Side-chain replacements in a nanobody designed against a Novosphingobium PilZ domain-containing protein

The target was a PilZ domain-containing protein from Novosphingobium, with the sequence: MLVKRAAGHEGNSWGAAPRGPVITATYRRGVLRAKVSVSELTCRSARIDSMDAVKPGMLVWITLPGLEARPATVDWTSGFTAGLSFEAPLHPAILDAILDGRIGSVH

The starting nanobody, numbered sequentially like the target, was: QVQLQESGGGLVQAGGSLRLSCTVSGRISSKHALGWFRQAAGKGREFVAAMGWSGGSTYHTDSVKGRFTISKDSAKNTMYLQMNSLKPEDTAVYYCAHTPLFYTTTEEKLYLNWGQGTQVTVSS

In silico complex, binder last:
């Protein structure tokens, strides 16, 4: 029998894997460059897992497959996980293509 | 606020040639791609050719390979479609379109900016 936690919350039990596809992206903060896992990607937000220690309010840059690097602001952190927001949102069709793994399939 | 304007359409006999132009106004990244699509009366819009704006990779759909050539003139900020050996089946409204992807793509929905189209009619 599954045990529900935190009545009224909009998510899985604490400790569950991120929902949806995980995308590898290039991450930059100042001179630090790394590959990170991106999950829960929306037009305006993303969840990243990285070894970099960031704080809310910091500016970082994320390069998603097939796109220019884009600036993002750290909204929250939890351990090695951070939530980011984009000022310039992704177009929904491009988001769908990224999530479906279709970016770069034509060459 | 990229704006695209096609020109060069018209009536031509089968076997003839035509060059379409797509003039780009506004700024686009040299890493983005542009393409040509066409729509025959009563049909969906179909991919014809695309190229990276830096002049890198090009791709043509099979039915036009060897007959159509996509190219650009960077000084004039203009993309071209040279159409040779035209057939009645090439009759359509031709559109140029722009995608912010760093790849050429045949997927119409990934092209976010479109011109108004230019009619090409190939008589038998």
């Amino acid at each position: 029998m599954l045990v529900k936690r935190a009545a009224g919350h909009e998510g899985n039990s604490w400790g569950a894997a991120p929902r949806g596809p995980v995308i590898t992206a290039t991450y930059r903060r100042g001179v630090l460059r790394a590959k990170v896992s991106v999950s829960e990607l929306t037009c305006r937000s993303a969840r990243i897992d990285s070894m970099d220690a960031v704080k809310p309010g910091m500016l970082v840059w994320i390069t998603l497959p097939g796109l220019e690097a884009r600036p993002a602001t750290v909204d929250w952190t939890s351990g090695f996980t951070a939530g980011l927001s984009f000022e310039a949102p992704l177009h929904p069709a491009i988001l769908d293509a990224i999530l479906d793994g279709r970016i770069g399939s034509v060459h | 606020q990229v704006q695209l304007q096609e020109s060069g359409g018209g009536l031509v006999q089968a076997g003839g040639s035509l060059r379409l132009s797509c003039t780009v106004s506004g700024r686009i990244s040299s890493k983005h791609a542009l393409g040509w699509f066409r729509q025959a009366a009563g049909k969906g819009r179909e991919f014809v050719a695309a190229m990276g704006w830096s002049g890198g990779s090009t791709y043509h759909t099979d039915s036009v390979k060897g007959r159509f050539t996509i190219s650009k003139d960077s000084a004039k900020n203009t993309m071209y479609l040279q159409m040779n050996s035209l057939k009645p089946e090439d009759t359509a409204v031709y559109y140029c379109a722009h995608t912010p992807l760093f790849y050429t793509t045949t997927e119409e929905k990934l092209y976010l900016n479109w011109g108004q189209g230019t009619q090409v009619t190939v008589s038998s």

All structures and effects on binding were computational predictions, not measurements.

L101->F + T106->I + L110->I yielded a binder predicted to grip the target far less firmly than the starting design, which remained the reference. In CDR3, L101 had rested against target L67, I94 and I103, and L110 against target A93, I94 and A97; T106 had no stable contact. The variant could not be placed reliably. Reshaping both leucines may have spoiled their hydrophobic fit, but no replacement was isolated.

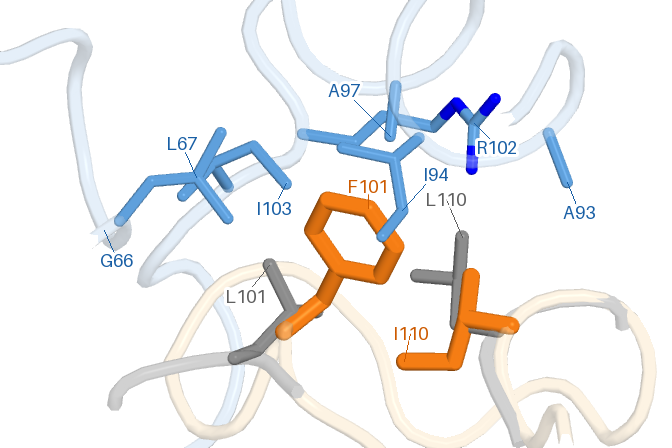
L101->F and L110->I, overlaid on the earlier pose near target L67, A93, I94, A97 and I103, with old side chains gray, new ones orange and target residues blue. These views use one predicted model apiece and draw its polar contacts as dashes; the text counts only contacts that most of the models share.

The expected effect of L34->M + Y103->F + E107->P was much weaker binding, and the modelled pose became uncertain. Binder Y103 had lain against target G66, I103, G104 and H107, and binder E107 had formed a salt bridge with target R102; L34 in CDR1 had no regular partner. Proline removes that charge and constrains the backbone, a plausible cause that could not be separated from the other changes.

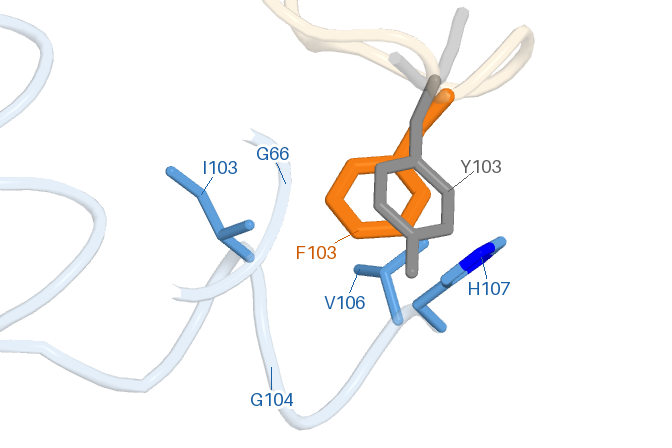
Y103->F beside target G66, I103, G104, V106 and H107.

The F102->L variant was predicted to bind better and became the reference. This CDR3 position kept its backbone-to-backbone hydrogen bond with target G66 and its packing against the target loop G66, L67 and E68. In CDR1, S29 gained a hydrogen bond to target E68, and K31 settled against the same residue. The smaller side chain may have let CDR1 approach more closely.

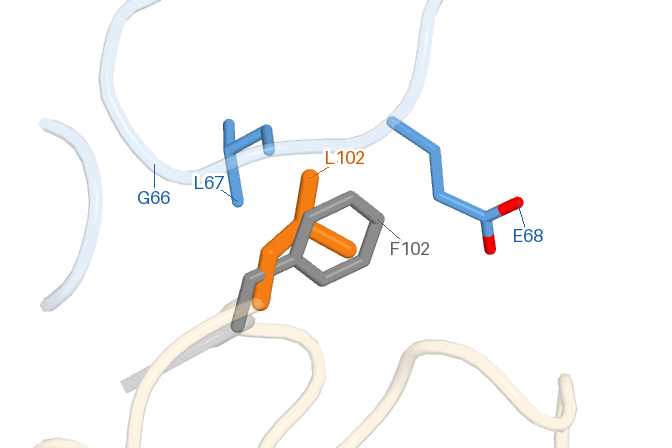
F102->L beside target G66, L67 and E68.

With L112->F, modelled binding was less tight than in the reference. The CDR3 leucine had touched target H91, whereas phenylalanine also reached A93 and I94 on the target helix. The wider contact did not explain the loss, although a rigid ring may have fitted awkwardly there.

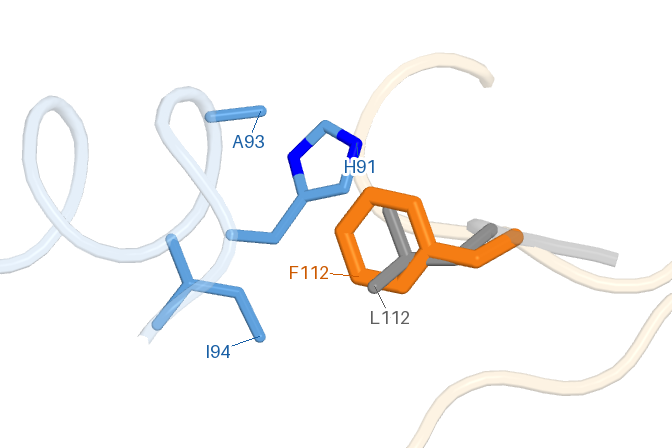
L112->F beside target H91, A93 and I94.

L101->G gave a binder expected to hold the target far less firmly. The leucine had nestled against target I94 and I103, and without it no dependable pose emerged. Glycine both removes a hydrophobic side chain and loosens the backbone, so this single replacement suggested that L101 anchored CDR3.

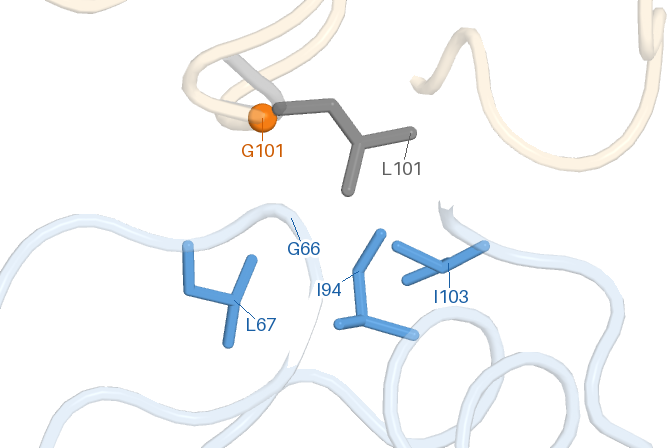
L101->G beside target G66, L67, I94 and I103.

The predicted effect of S29->K + T104->L + K109->V was weaker binding. Binder position 29 exchanged its hydrogen bond to target E68 for a salt bridge. In CDR3, position 104 lost a faint contact with target V106, while position 109, previously grazing target A93, now also grazed target R102. The new charge pair did not ensure a gain, and the loss could not be assigned to one replacement.

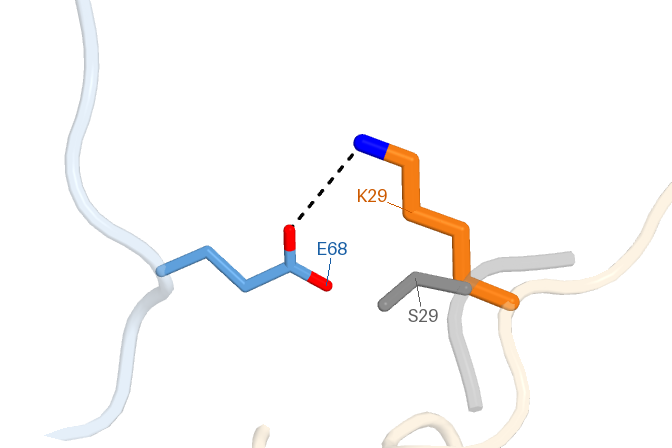
S29->K beside target E68.

The Y59->L variant was computed to bind about as well, leaving the reference unchanged. The CDR2 tyrosine had leaned on target V106 and H107, whereas leucine had no lasting contact. Packing against this end of the target chain therefore seemed dispensable.

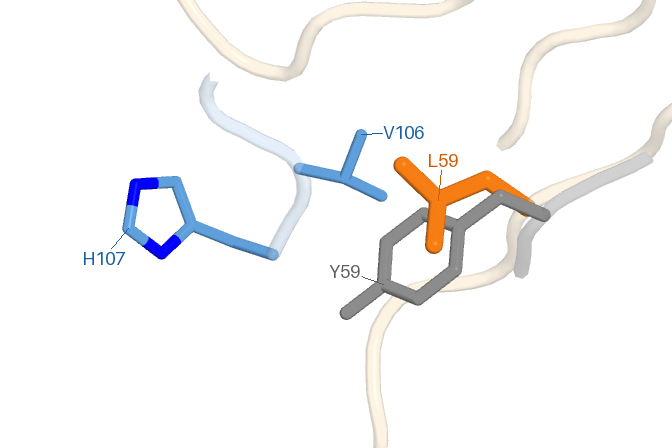
Y59->L beside target V106 and H107.

With L102->V, predicted binding was tighter, and the variant became the reference. Valine preserved the backbone hydrogen bond to target G66 and the packing on target G66, L67 and E68, while binder L101 gained contact with target G66. A shorter, branched side chain may have seated this stretch of CDR3 more snugly.

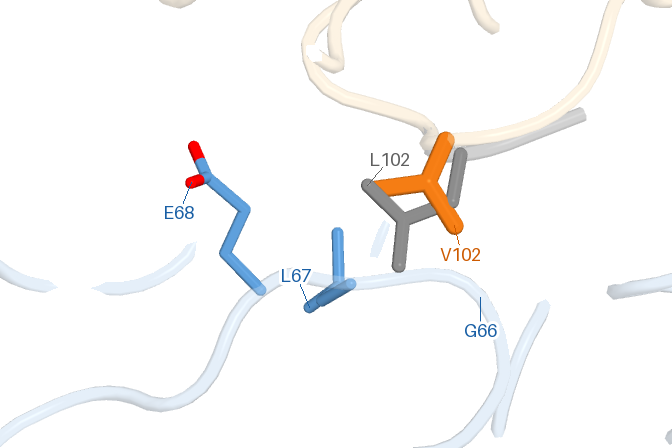
L102->V beside target G66, L67 and E68.

Y103->P produced a binder modelled to grip less firmly than the reference. The tyrosine had covered target G66 and G104, but proline reached only G104. Binder L101 gained contact with target L67, yet binder V102 lost its packing on target G66, L67 and E68. Proline's backbone constraint may have shifted the neighbouring valine out of place.

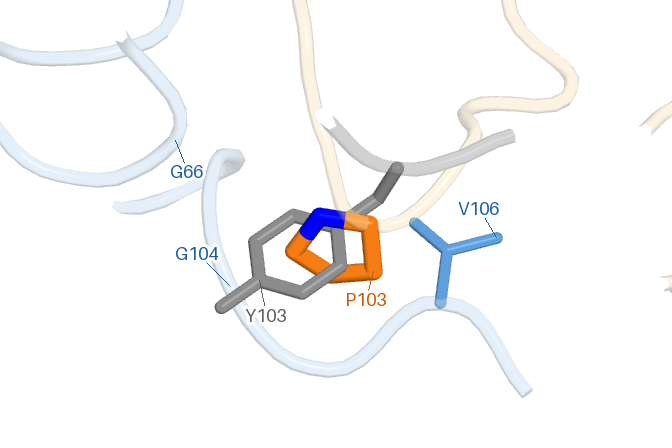
Y103->P beside target G66, G104 and V106.

L34->M was expected to make binding neither stronger nor weaker, and was not retained. Neither side chain at this CDR1 position engaged the target consistently. Its tolerance here suggested that the earlier loss with L34->M + Y103->F + E107->P involved the CDR3 replacements.

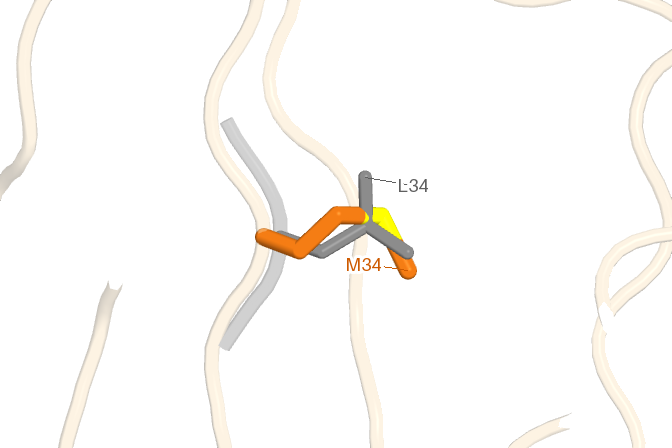
L34->M, with no target residue near enough to be drawn.

The T104->I variant was predicted to bind about as well as the reference, which was kept. The binder's threonine had only brushed target S105, and isoleucine similarly brushed target V106 and H107. Added hydrophobicity apparently offered little at so glancing a contact.

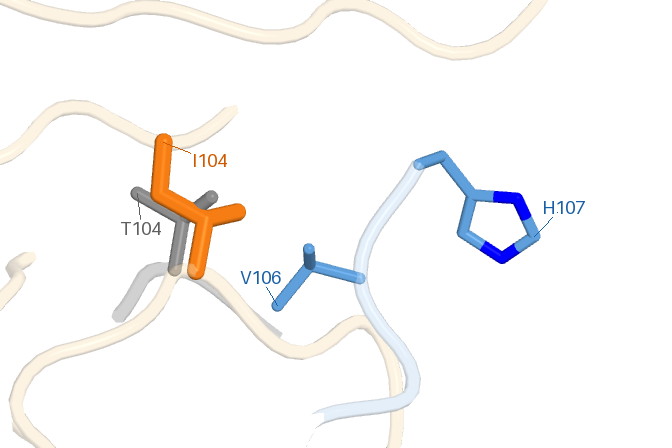
T104->I beside target V106 and H107.

With V102->L + Y103->P + T104->I, computed binding was tighter, and all three were carried into the new reference. Binder L102 kept the backbone hydrogen bond to target G66 but not the valine's packing. Binder P103 touched target G104 without the tyrosine's G66 contact, and binder I104 skimmed target V106 instead of S105. Meanwhile, binder P100 and L101 both gained packing on target L67.

Separately, leucine had ranked below valine, proline had been unfavourable and isoleucine neutral. The gain thus appeared to belong to the combination, perhaps through a loop shape that drew P100 and L101 onto the target's hydrophobic surface.

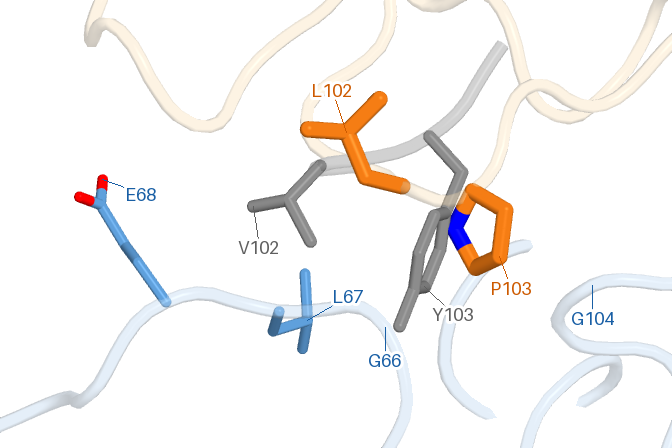
V102->L and Y103->P beside target G66, L67, E68 and G104.

S29->G yielded a binder with a weaker predicted grip. The serine's hydrogen bond to target E68 gave way to a marginal contact, and binder H32 also lost its bond to E68. The backbones of binder S30 and K31 bonded to that glutamate instead, apparently without compensating.

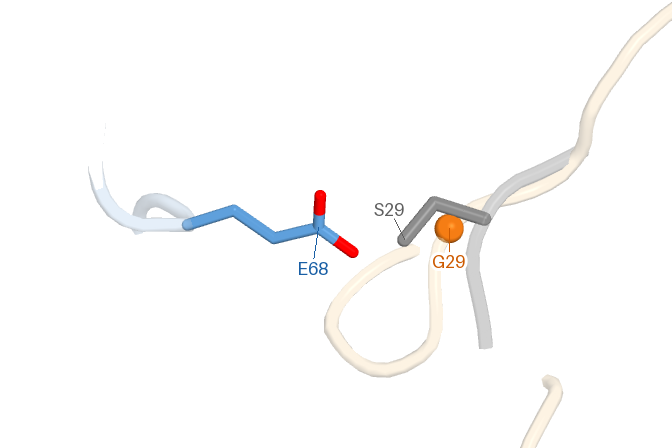
S29->G beside target E68.

The predicted effect of S29->Y was much weaker binding. Tyrosine lay against target E68 rather than hydrogen bonding to it, and binder H32 again lost its bond, although the backbone of binder K31 gained one. Together with the glycine result, this suggested that a small hydrogen-bond donor best arranged CDR1 around the carboxylate.

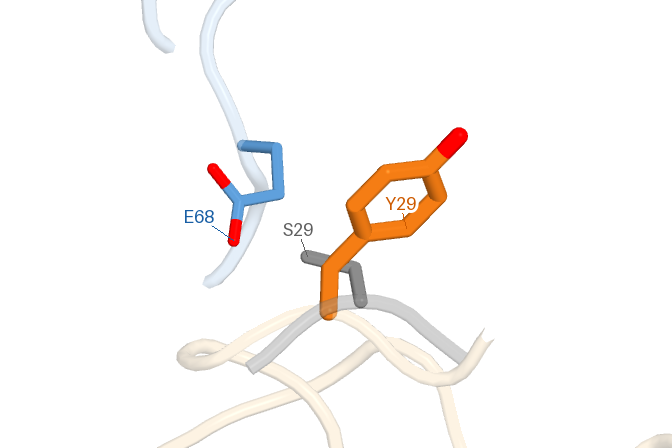
S29->Y beside target E68.

The Y59->F + I104->S + L112->V variant was predicted to bind far worse and had no credible pose. In the reference, binder Y59 had rested on target V106, binder I104 had skimmed it, and binder L112 had met target H91 and I94. Since positions 59 and 104 had each tolerated a single replacement, shortening L112 was a reasonable suspect, though it was not tested alone.

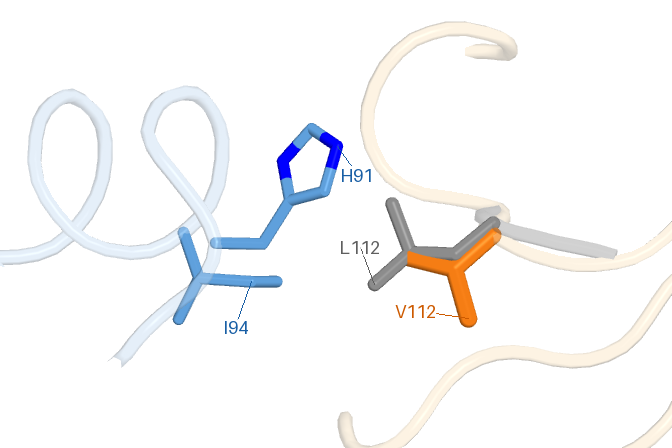
L112->V, overlaid on the earlier pose beside target H91 and I94.

With G52->S, modelled binding was about as tight as in the reference, which was kept. This CDR2 position had no persistent target contact before or after, so the added hydroxyl apparently found no partner across the interface.

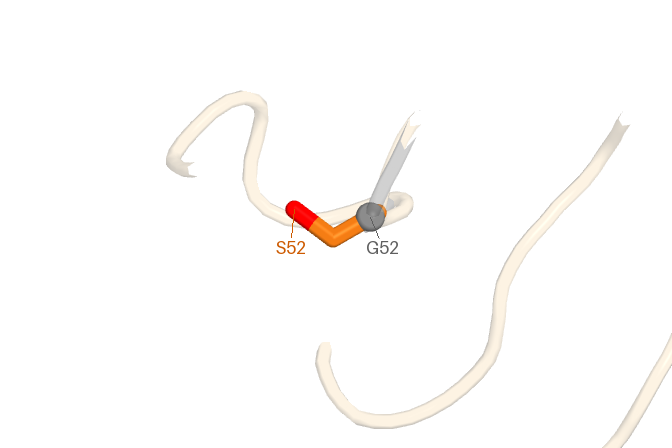
G52->S, with no target residue near enough to be drawn.

The best design overall carried F102->L + Y103->P + T104->I relative to the start, and had a confidently modelled interface with far better predicted binding: QVQLQESGGGLVQAGGSLRLSCTVSGRISSKHALGWFRQAAGKGREFVAAMGWSGGSTYHTDSVKGRFTISKDSAKNTMYLQMNSLKPEDTAVYYCAHTPLLPITTEEKLYLNWGQGTQVTVSS

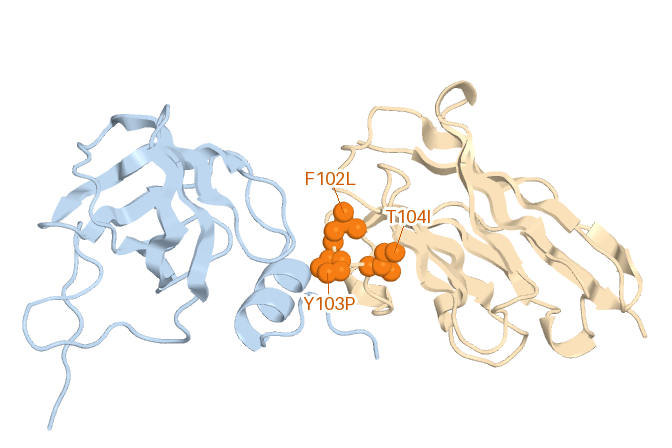
The final complex, with the target pale blue, the binder pale orange and side chains differing from the start as orange spheres.

The predictions favored a hydrophobic CDR3 surface over target L67, I94 and I103, formed by binder P100 and L101, with L101 the most clearly needed. Binder L110 and L112 extended it to target H91, A93 and A97. Leucine was preferred to phenylalanine at 112, whereas L110, like the salt bridge from binder E107 to target R102, was altered only within unfavourable combinations. Binder position 102 favored an aliphatic side chain, with its backbone bonded to target G66: valine when Y103 and T104 followed, while leucine served in the best design, alongside P103 and I104. Target E68 was best met by hydrogen bonds from binder S29 and H32.

Binder positions 34, 52, 59 and 104 tolerated the single replacements tried. The predictions argued against glycine at 101, glycine or tyrosine at 29, proline at 103 without its accompanying changes, and treating additional contacts alone as evidence of a better binder.